# Tuning a nanobody against Spore-associated protein A

A loop tyrosine stands out on this face of Spore-associated protein A, from Actinomycetes, with both CDR2 and CDR3 of the starting nanobody resting against it.

Target: MALTKGTVYLTYNSATGKNCVVTVRNSSGAALYMTAEVAVADTYPNSNVQDVGFYTSYAGPVYVNAAGKCVAWGGNIDYSGRWNGRSNCG

Starting nanobody: QVQLQESGGGLVQAGGSLRLSCAASAADLRYYNVGWYRQAPGKERAAAAAATPLGGTVAADSVKGRFTISRDNAKNTVYLQMNSLKPEDTAVYYCAAGYPDSDGNVYWGQGTQVTVSS

The predicted pose of the binder on its target:
């Protein structure tokens, strides 16, 4: 997912069954409020794993095992973010 | 339109405490990323503290252990508790809020002055 100040990446490792989220800034700089979050969609918010901090370059990685299930995922940079509540459902 | 208003600033002696408030209109801050930044004269703005809607919190290294962010959802208000204040904490403090799926739509307050005398 594209953000004004960066990109939120969702990746999948078929060997481990894990989904991974990282939020990466377009350019490094002074520390900004950043998040990276991933969950099994059907058990959000209880399954949500989040990395929350003031970062110069990226937030995450965060992981959830959602093999065969939908994920909810997203992130923000400097309070500006994107969220997808249901994806990768297979 | 979401509007944020800071209050609680003022003059305080080093070692003292203040609590800043950020009250919102036209939005329920329960569902927002919220936080505080500060800007001292002649300096770039710097992060102070932030909180996710799910309750995760973070404080900048320079204020960790001294500043605490919290929410009162019934009052639609975010707080910054500032303890053990130092002269280098002197700045205008601003609150910010952004909805998780609203890239580009960030709301900011007008600021409240905090002055810490030695």
């Amino acid at each position: 997912m594209a953000l004004t100040k960066g990109t939120v990446y969702l990746t999948y490792n078929s060997a481990t069954g894990k989904n991974c989220v990282v939020t990466v800034r377009n350019s490094s700089g002074a520390a900004l409020y950043m998040t990276a979050e991933v969950a099994v969609a059907d058990t959000y918010p209880n399954s949500n794993v989040q990395d929350v901090g003031f970062y110069t370059s990226y937030a995450g990685p965060v992981y959830v095992n959602a093999a065969g299930k939908c994920v909810a995922w997203g992130g923000n940079i400097d309070y500006s973010g994107r969220w997808n509540g249901r994806s990768n459902c297979g | 339109q979401v509007q944020l208003q800071e209050s609680g600033g003022g003059l305080v002696q080093a070692g003292g405490s203040l609590r800043l408030s950020c009250a919102a209109s036209a939005a329920d801050l329960r569902y927002y990323n919220v936080g505080w930044y500060r800007q001292a004269p002649g300096k770039e703005r710097a992060a102070a503290a932030a909180a996710t809607p799910l309750g995760g919190t973070v404080a900048a290294d320079s204020v960790k252990g001294r500043f605490t962010i919290s929410r009162d959802n019934a009052k639609n208000t975010v707080y910054l508790q500032m303890n053990s204040l130092k002269p280098e904490d002197t700045a205008v403090y601003y609150c910010a809020a952004g909805y998780p799926d609203s890239d580009g739509n960030v709301y900011w307050g007008q600021g409240t002055q905090v002055t810490v005398s030695s």

That residue is the target's Tyr79. Numbering is sequential along each chain, not an antibody scheme. Nothing here has been made or tested; structures and binding effects are all computed. Every mutation is in the binder, and "the parent" is the best design so far.

## A51V+P100S

Ala51 (CDR2) hydrogen-bonds through its backbone to target Tyr33, and Pro100 (CDR3) pairs backbones with target Arg82. This binder is predicted to underperform the parent. Ser100 keeps the pairing, but Val51 only grazes Tyr33. Either that loss or a floppier CDR3 could be responsible.

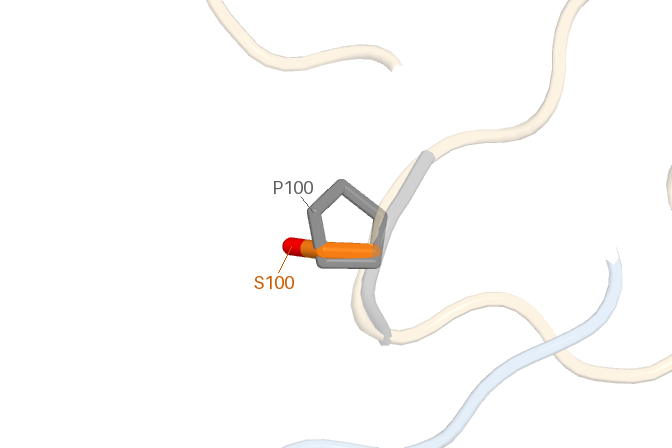
P100S, with no target residue close enough to draw; close-ups show old side chains gray, new ones orange and target residues blue. Only one of the repeated predictions is pictured each time, with dashes for its possible hydrogen bonds; the text goes by what most predictions agree on, which may be fewer bonds.

## N33H

Asn33 (CDR1) lies against target Tyr33 and hydrogen-bonds to it. The variant's predicted affinity is higher, so it becomes the parent. His33 keeps both interactions and reaches target Asn76, probably because its ring offers more surface while remaining polar. Binder Asp101 also gains a salt bridge to target Arg82, while Ala51 and Val58 lose their Tyr33 contacts.

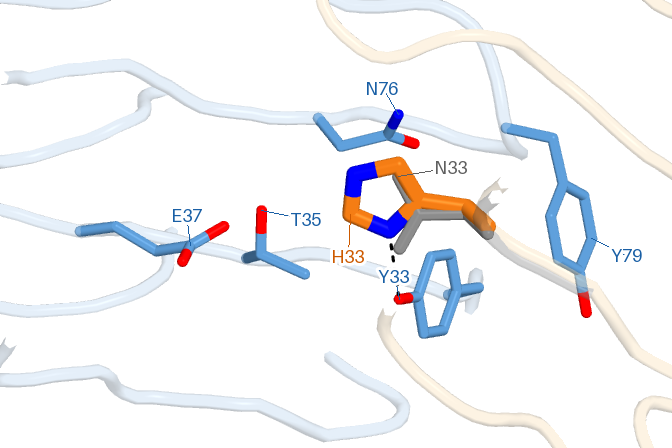
N33H near target Tyr33, Asn76 and Tyr79.

## H33V+G104R

His33 touches target Tyr33 and Asn76, and the backbone of Gly104 (CDR3) bonds to target Ser80. With these mutations, binding is expected to weaken drastically. No reliable pose emerges, so explanations are tentative: valine cannot replace histidine's hydrogen bond, and arginine may not fit glycine's place.

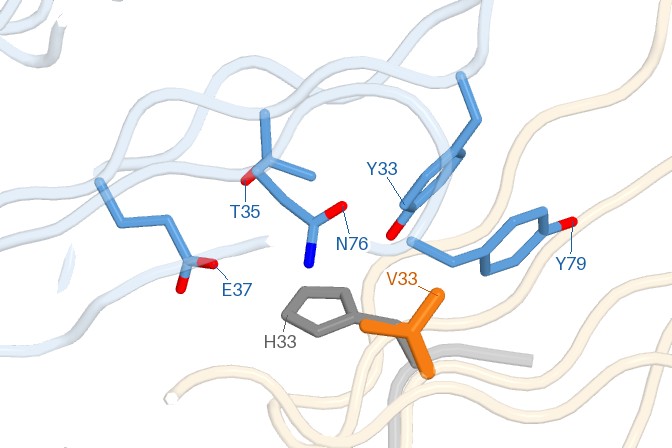
H33V near target Tyr33, Asn76 and Tyr79.

## D101E+V106P

In CDR3, Asp101 engages target Arg82 and Trp83, while Val106 covers target Tyr79 and Ser80. Predicted affinity decreases. Glu101 still touches Trp83 but loses the salt bridge and its bond to Trp83's backbone, and Pro106 lets go of Ser80. Either could hurt.

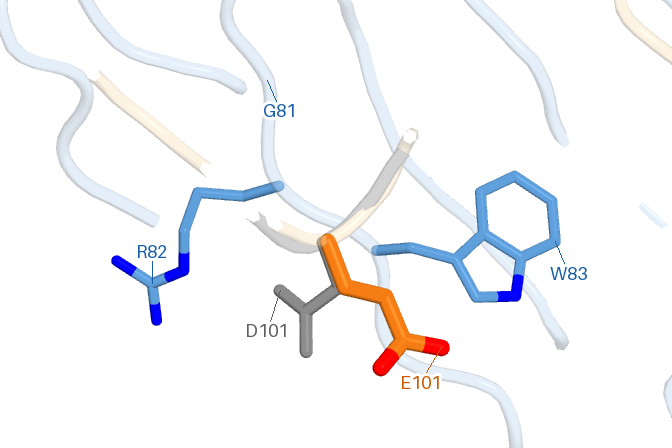
D101E near target Gly81, Arg82 and Trp83.

## A50S+D103I

Ala50 (CDR2) nestles among target Tyr33, Phe54 and Tyr79; Asp103 (CDR3) hydrogen-bonds to target Thr4, Ser80 and Gly81. The model estimates diminished binding. Ser50 bonds to Tyr79, but Ile103 loses the Thr4 and Gly81 bonds. Putting a hydrocarbon into that polar network is a plausible cost.

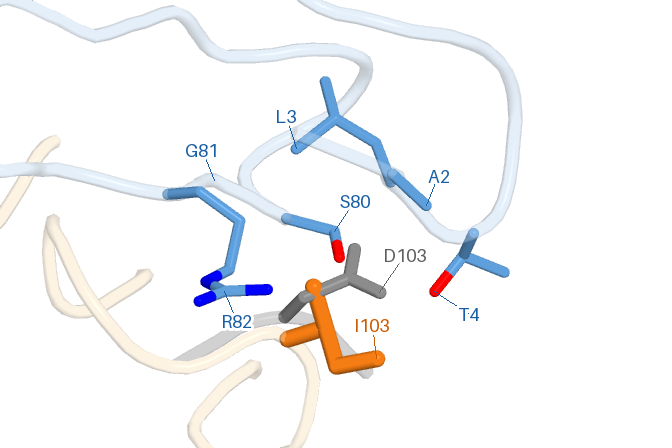
D103I near target Leu3, Thr4, Ser80 and Arg82.

## G35F+T52L

Gly35 (CDR1) just brushes target Tyr79, and Thr52 (CDR2) leans on target Val52. This binder is predicted to fall far short of the parent. Both new side chains reach target Tyr33, and Phe35 meets Tyr79. However, binder Arg45 loses its salt bridge to target Asp78 and Ala50 leaves target Phe54, suggesting that the bulk displaces neighbors.

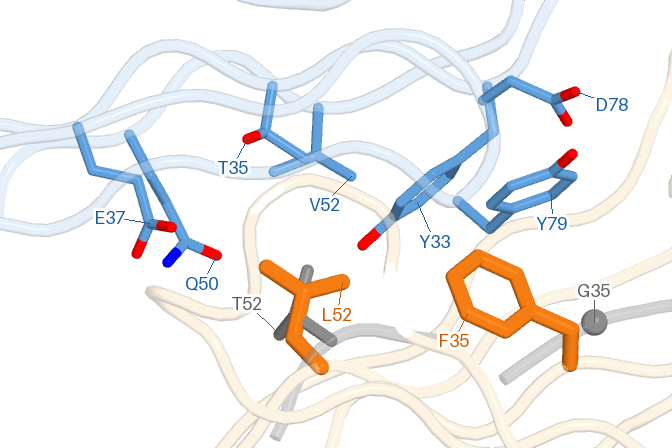
G35F+T52L near target Tyr33, Val52 and Tyr79.

## H33D+D101N

His33 sits against target Tyr33 and Asn76, and Asp101 holds target Arg82 and Trp83. Predicted affinity is lower than the parent's. Asp33 hydrogen-bonds to Tyr33 and Asn76, while Asn101 keeps Trp83 but gives up the salt bridge. The missing ring and the missing bridge are both suspects.

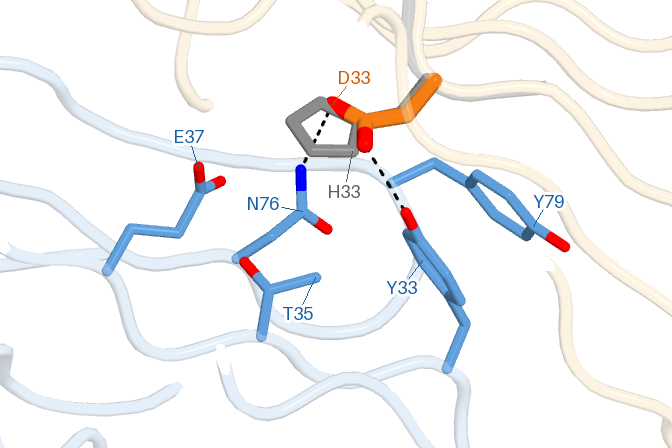
H33D near target Tyr33, Glu37 and Asn76.

## P100R

Pro100 pairs backbones with target Arg82. With arginine here, binding is expected to stay about the same, and the parent stands. Arg100 keeps the pairing, bonds to target Tyr44 and lies against Trp83. The cost of ordering a long side chain may offset those gains.

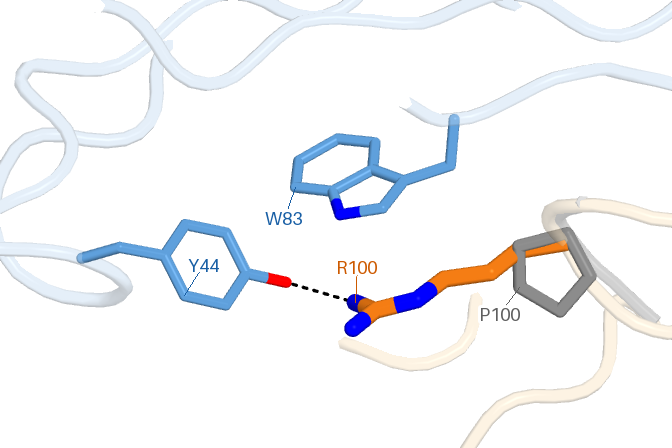
P100R near target Tyr44 and Trp83.

## D101N

Asp101, partner of target Arg82 and Trp83, now changes alone. Predicted affinity is maintained, and the parent stays. Asn101 preserves the Trp83 interactions without the salt bridge, so the charge looks dispensable. That points to H33D as the likelier problem in H33D+D101N.

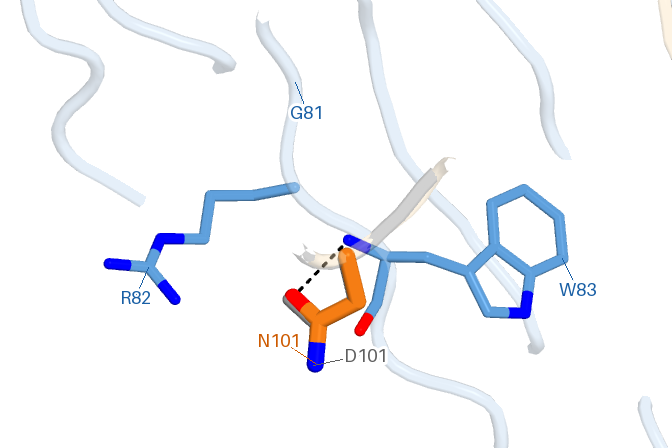
D101N near target Gly81, Arg82 and Trp83.

## T52N+S102D

Thr52 touches target Val52, and Ser102 (CDR3) pairs backbones with target Gly81. The model estimates a boost in binding, making this the parent. Asn52 keeps Val52 and adds hydrogen bonds to target Gln50 and, through its backbone, Tyr33. Asp102 retains the pairing. The added bonds may help, but neither mutation is tried alone.

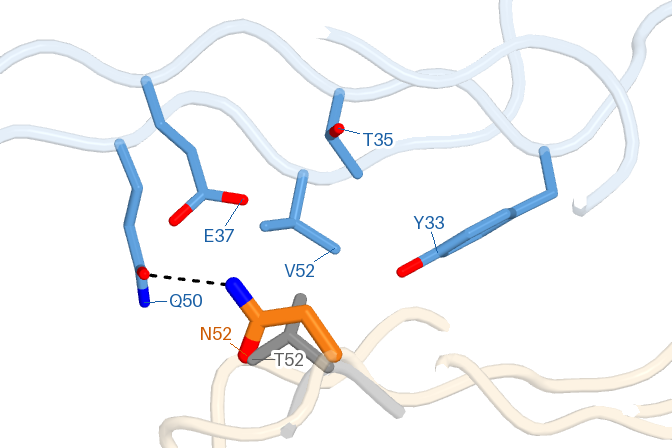
T52N near target Tyr33, Gln50 and Val52.

## G98T+V106I

Gly98 (CDR3) skims target Tyr79, while Val106 covers it and Ser80. This binder is predicted to perform far below the parent. Thr98 and the CDR1 backbone bond to Tyr79, but binder Ala50 and Ala96 lose it, and Ile106 loses Ser80. Crowding probably forces a poorer arrangement around the tyrosine.

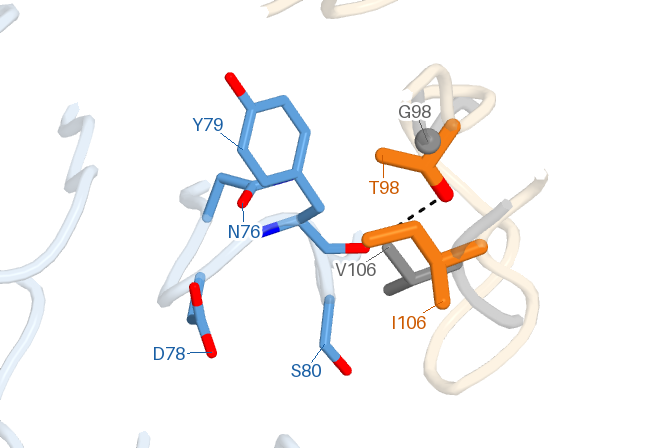
G98T+V106I near target Asp78, Tyr79 and Ser80.

## G35L+P100Y

Gly35 has only a faint contact with target Tyr79, and Pro100 pairs with target Arg82. Predicted affinity is lower. Leu35 reaches target Tyr33, Asp78 and Tyr79, yet binder Ala50 loses target Phe54 and Tyr79, echoing the G35F variant. Tyr100 meets target Trp83 but loses the backbone pairing. Either disruption could explain the drop.

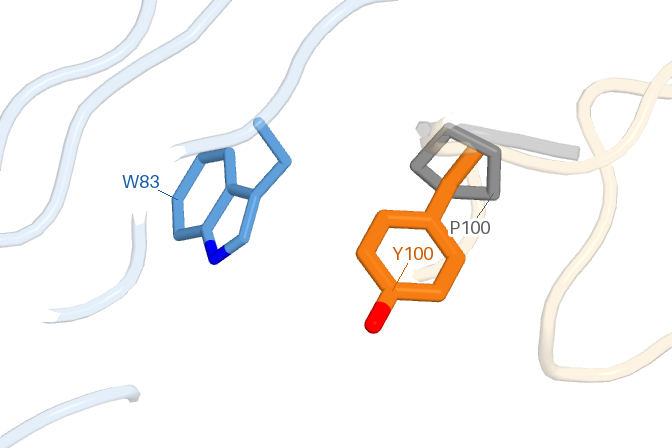
P100Y near target Trp83.

## G104L+N105L

In CDR3, Gly104's backbone bonds to target Ser80, which Asn105 only grazes. With leucine at both positions, binding is expected to weaken. Leu104 loses the bond and Leu105 finds no lasting partner. The loop may need glycine's flexibility, and this polar patch offers leucine little.

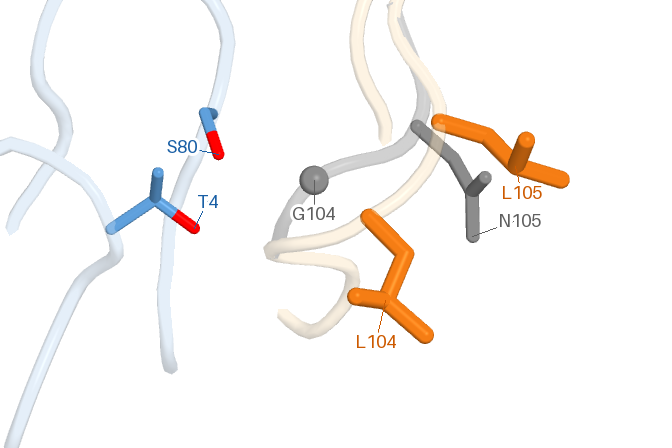
G104L+N105L near target Thr4 and Ser80.

## D101E

Asp101 still engages target Arg82 and Trp83. With glutamate as the only change, predicted affinity decreases. Glu101 makes just glancing contacts, and binder Asp102 loses its pairing with target Gly81. Since asparagine is tolerated in an earlier parent, length seems to matter more than charge.

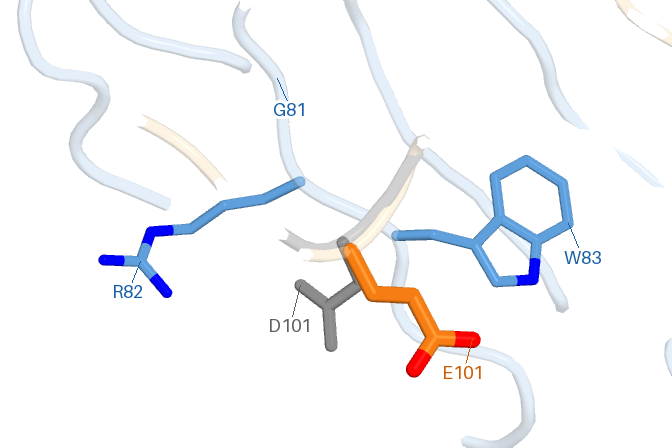
D101E near target Gly81, Arg82 and Trp83.

## A96F+P100R

Ala96, at the base of CDR3, touches target Tyr79, and Pro100 pairs with target Arg82. The model estimates improved binding, and both mutations carry forward. Phe96 sets an aromatic ring against Tyr79, while Arg100 again reaches target Tyr44 and Trp83. P100R alone is neutral in an earlier parent, which hints at Phe96, though the two may cooperate.

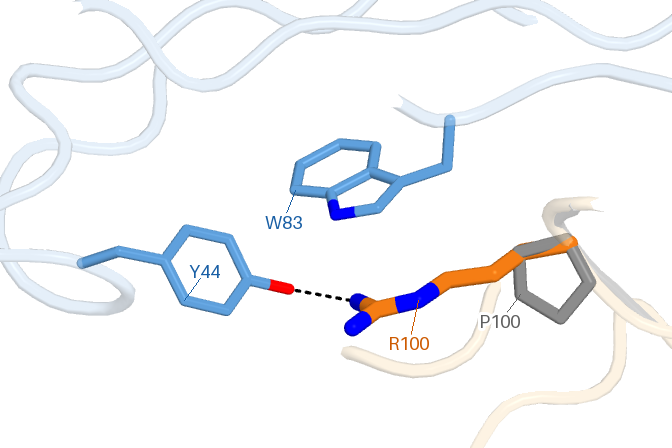
P100R near target Tyr44 and Trp83.

## A59Y+R100K

Ala59 (CDR2) hardly reaches target Phe54, and Arg100 engages target Tyr44, Arg82 and Trp83. This binder is predicted to underperform the parent by a wide margin. Tyr59 gains nothing, Lys100 loses the Tyr44 bond, and binder Asp101 loses its salt bridge. Earlier designs manage without either interaction, so the contacts don't explain so large a drop.

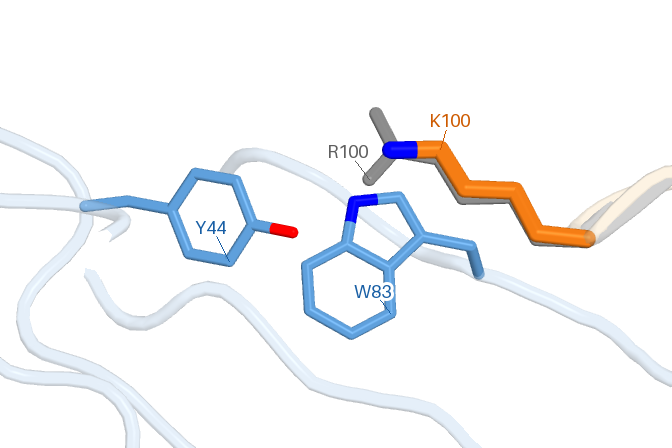
R100K near target Tyr44 and Trp83.

## What this target wants

The best design carries N33H+T52N+A96F+P100R+S102D. It has a confidently modelled interface and is predicted to bind far better than the start.

Final nanobody: QVQLQESGGGLVQAGGSLRLSCAASAADLRYYHVGWYRQAPGKERAAAAAANPLGGTVAADSVKGRFTISRDNAKNTVYLQMNSLKPEDTAVYYCFAGYRDDDGNVYWGQGTQVTVSS

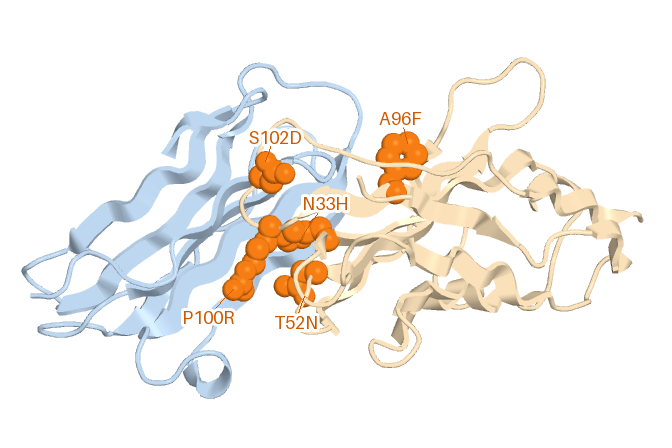
The final complex, target pale blue and binder pale orange, with side chains that differ from the start as orange spheres.

Around target Tyr33, Phe54 and Tyr79, the predictions favor a polar ring at binder position 33, a small Ala50, an amide at 52 and an aromatic at 96, although the last two come from paired mutations. Binder Leu54 and Val58 supply nonpolar contact, and framework Tyr37 and Arg45 hold target Asp78.

Along target Ser80 to Trp83, they favor a CDR3 that keeps its backbone hydrogen bonds, with Arg100 reaching target Tyr44, a short polar residue at 101, Asp103 bonding to target Thr4, and Val106 beside Tyr79.

Avoid glutamate at binder position 101, and be wary of a hydrophobe at 103 or of enlarging Gly35, Gly98 or Gly104, though those changes are only seen in pairs. New contacts near target Tyr79 are not expected to pay when they displace existing ones.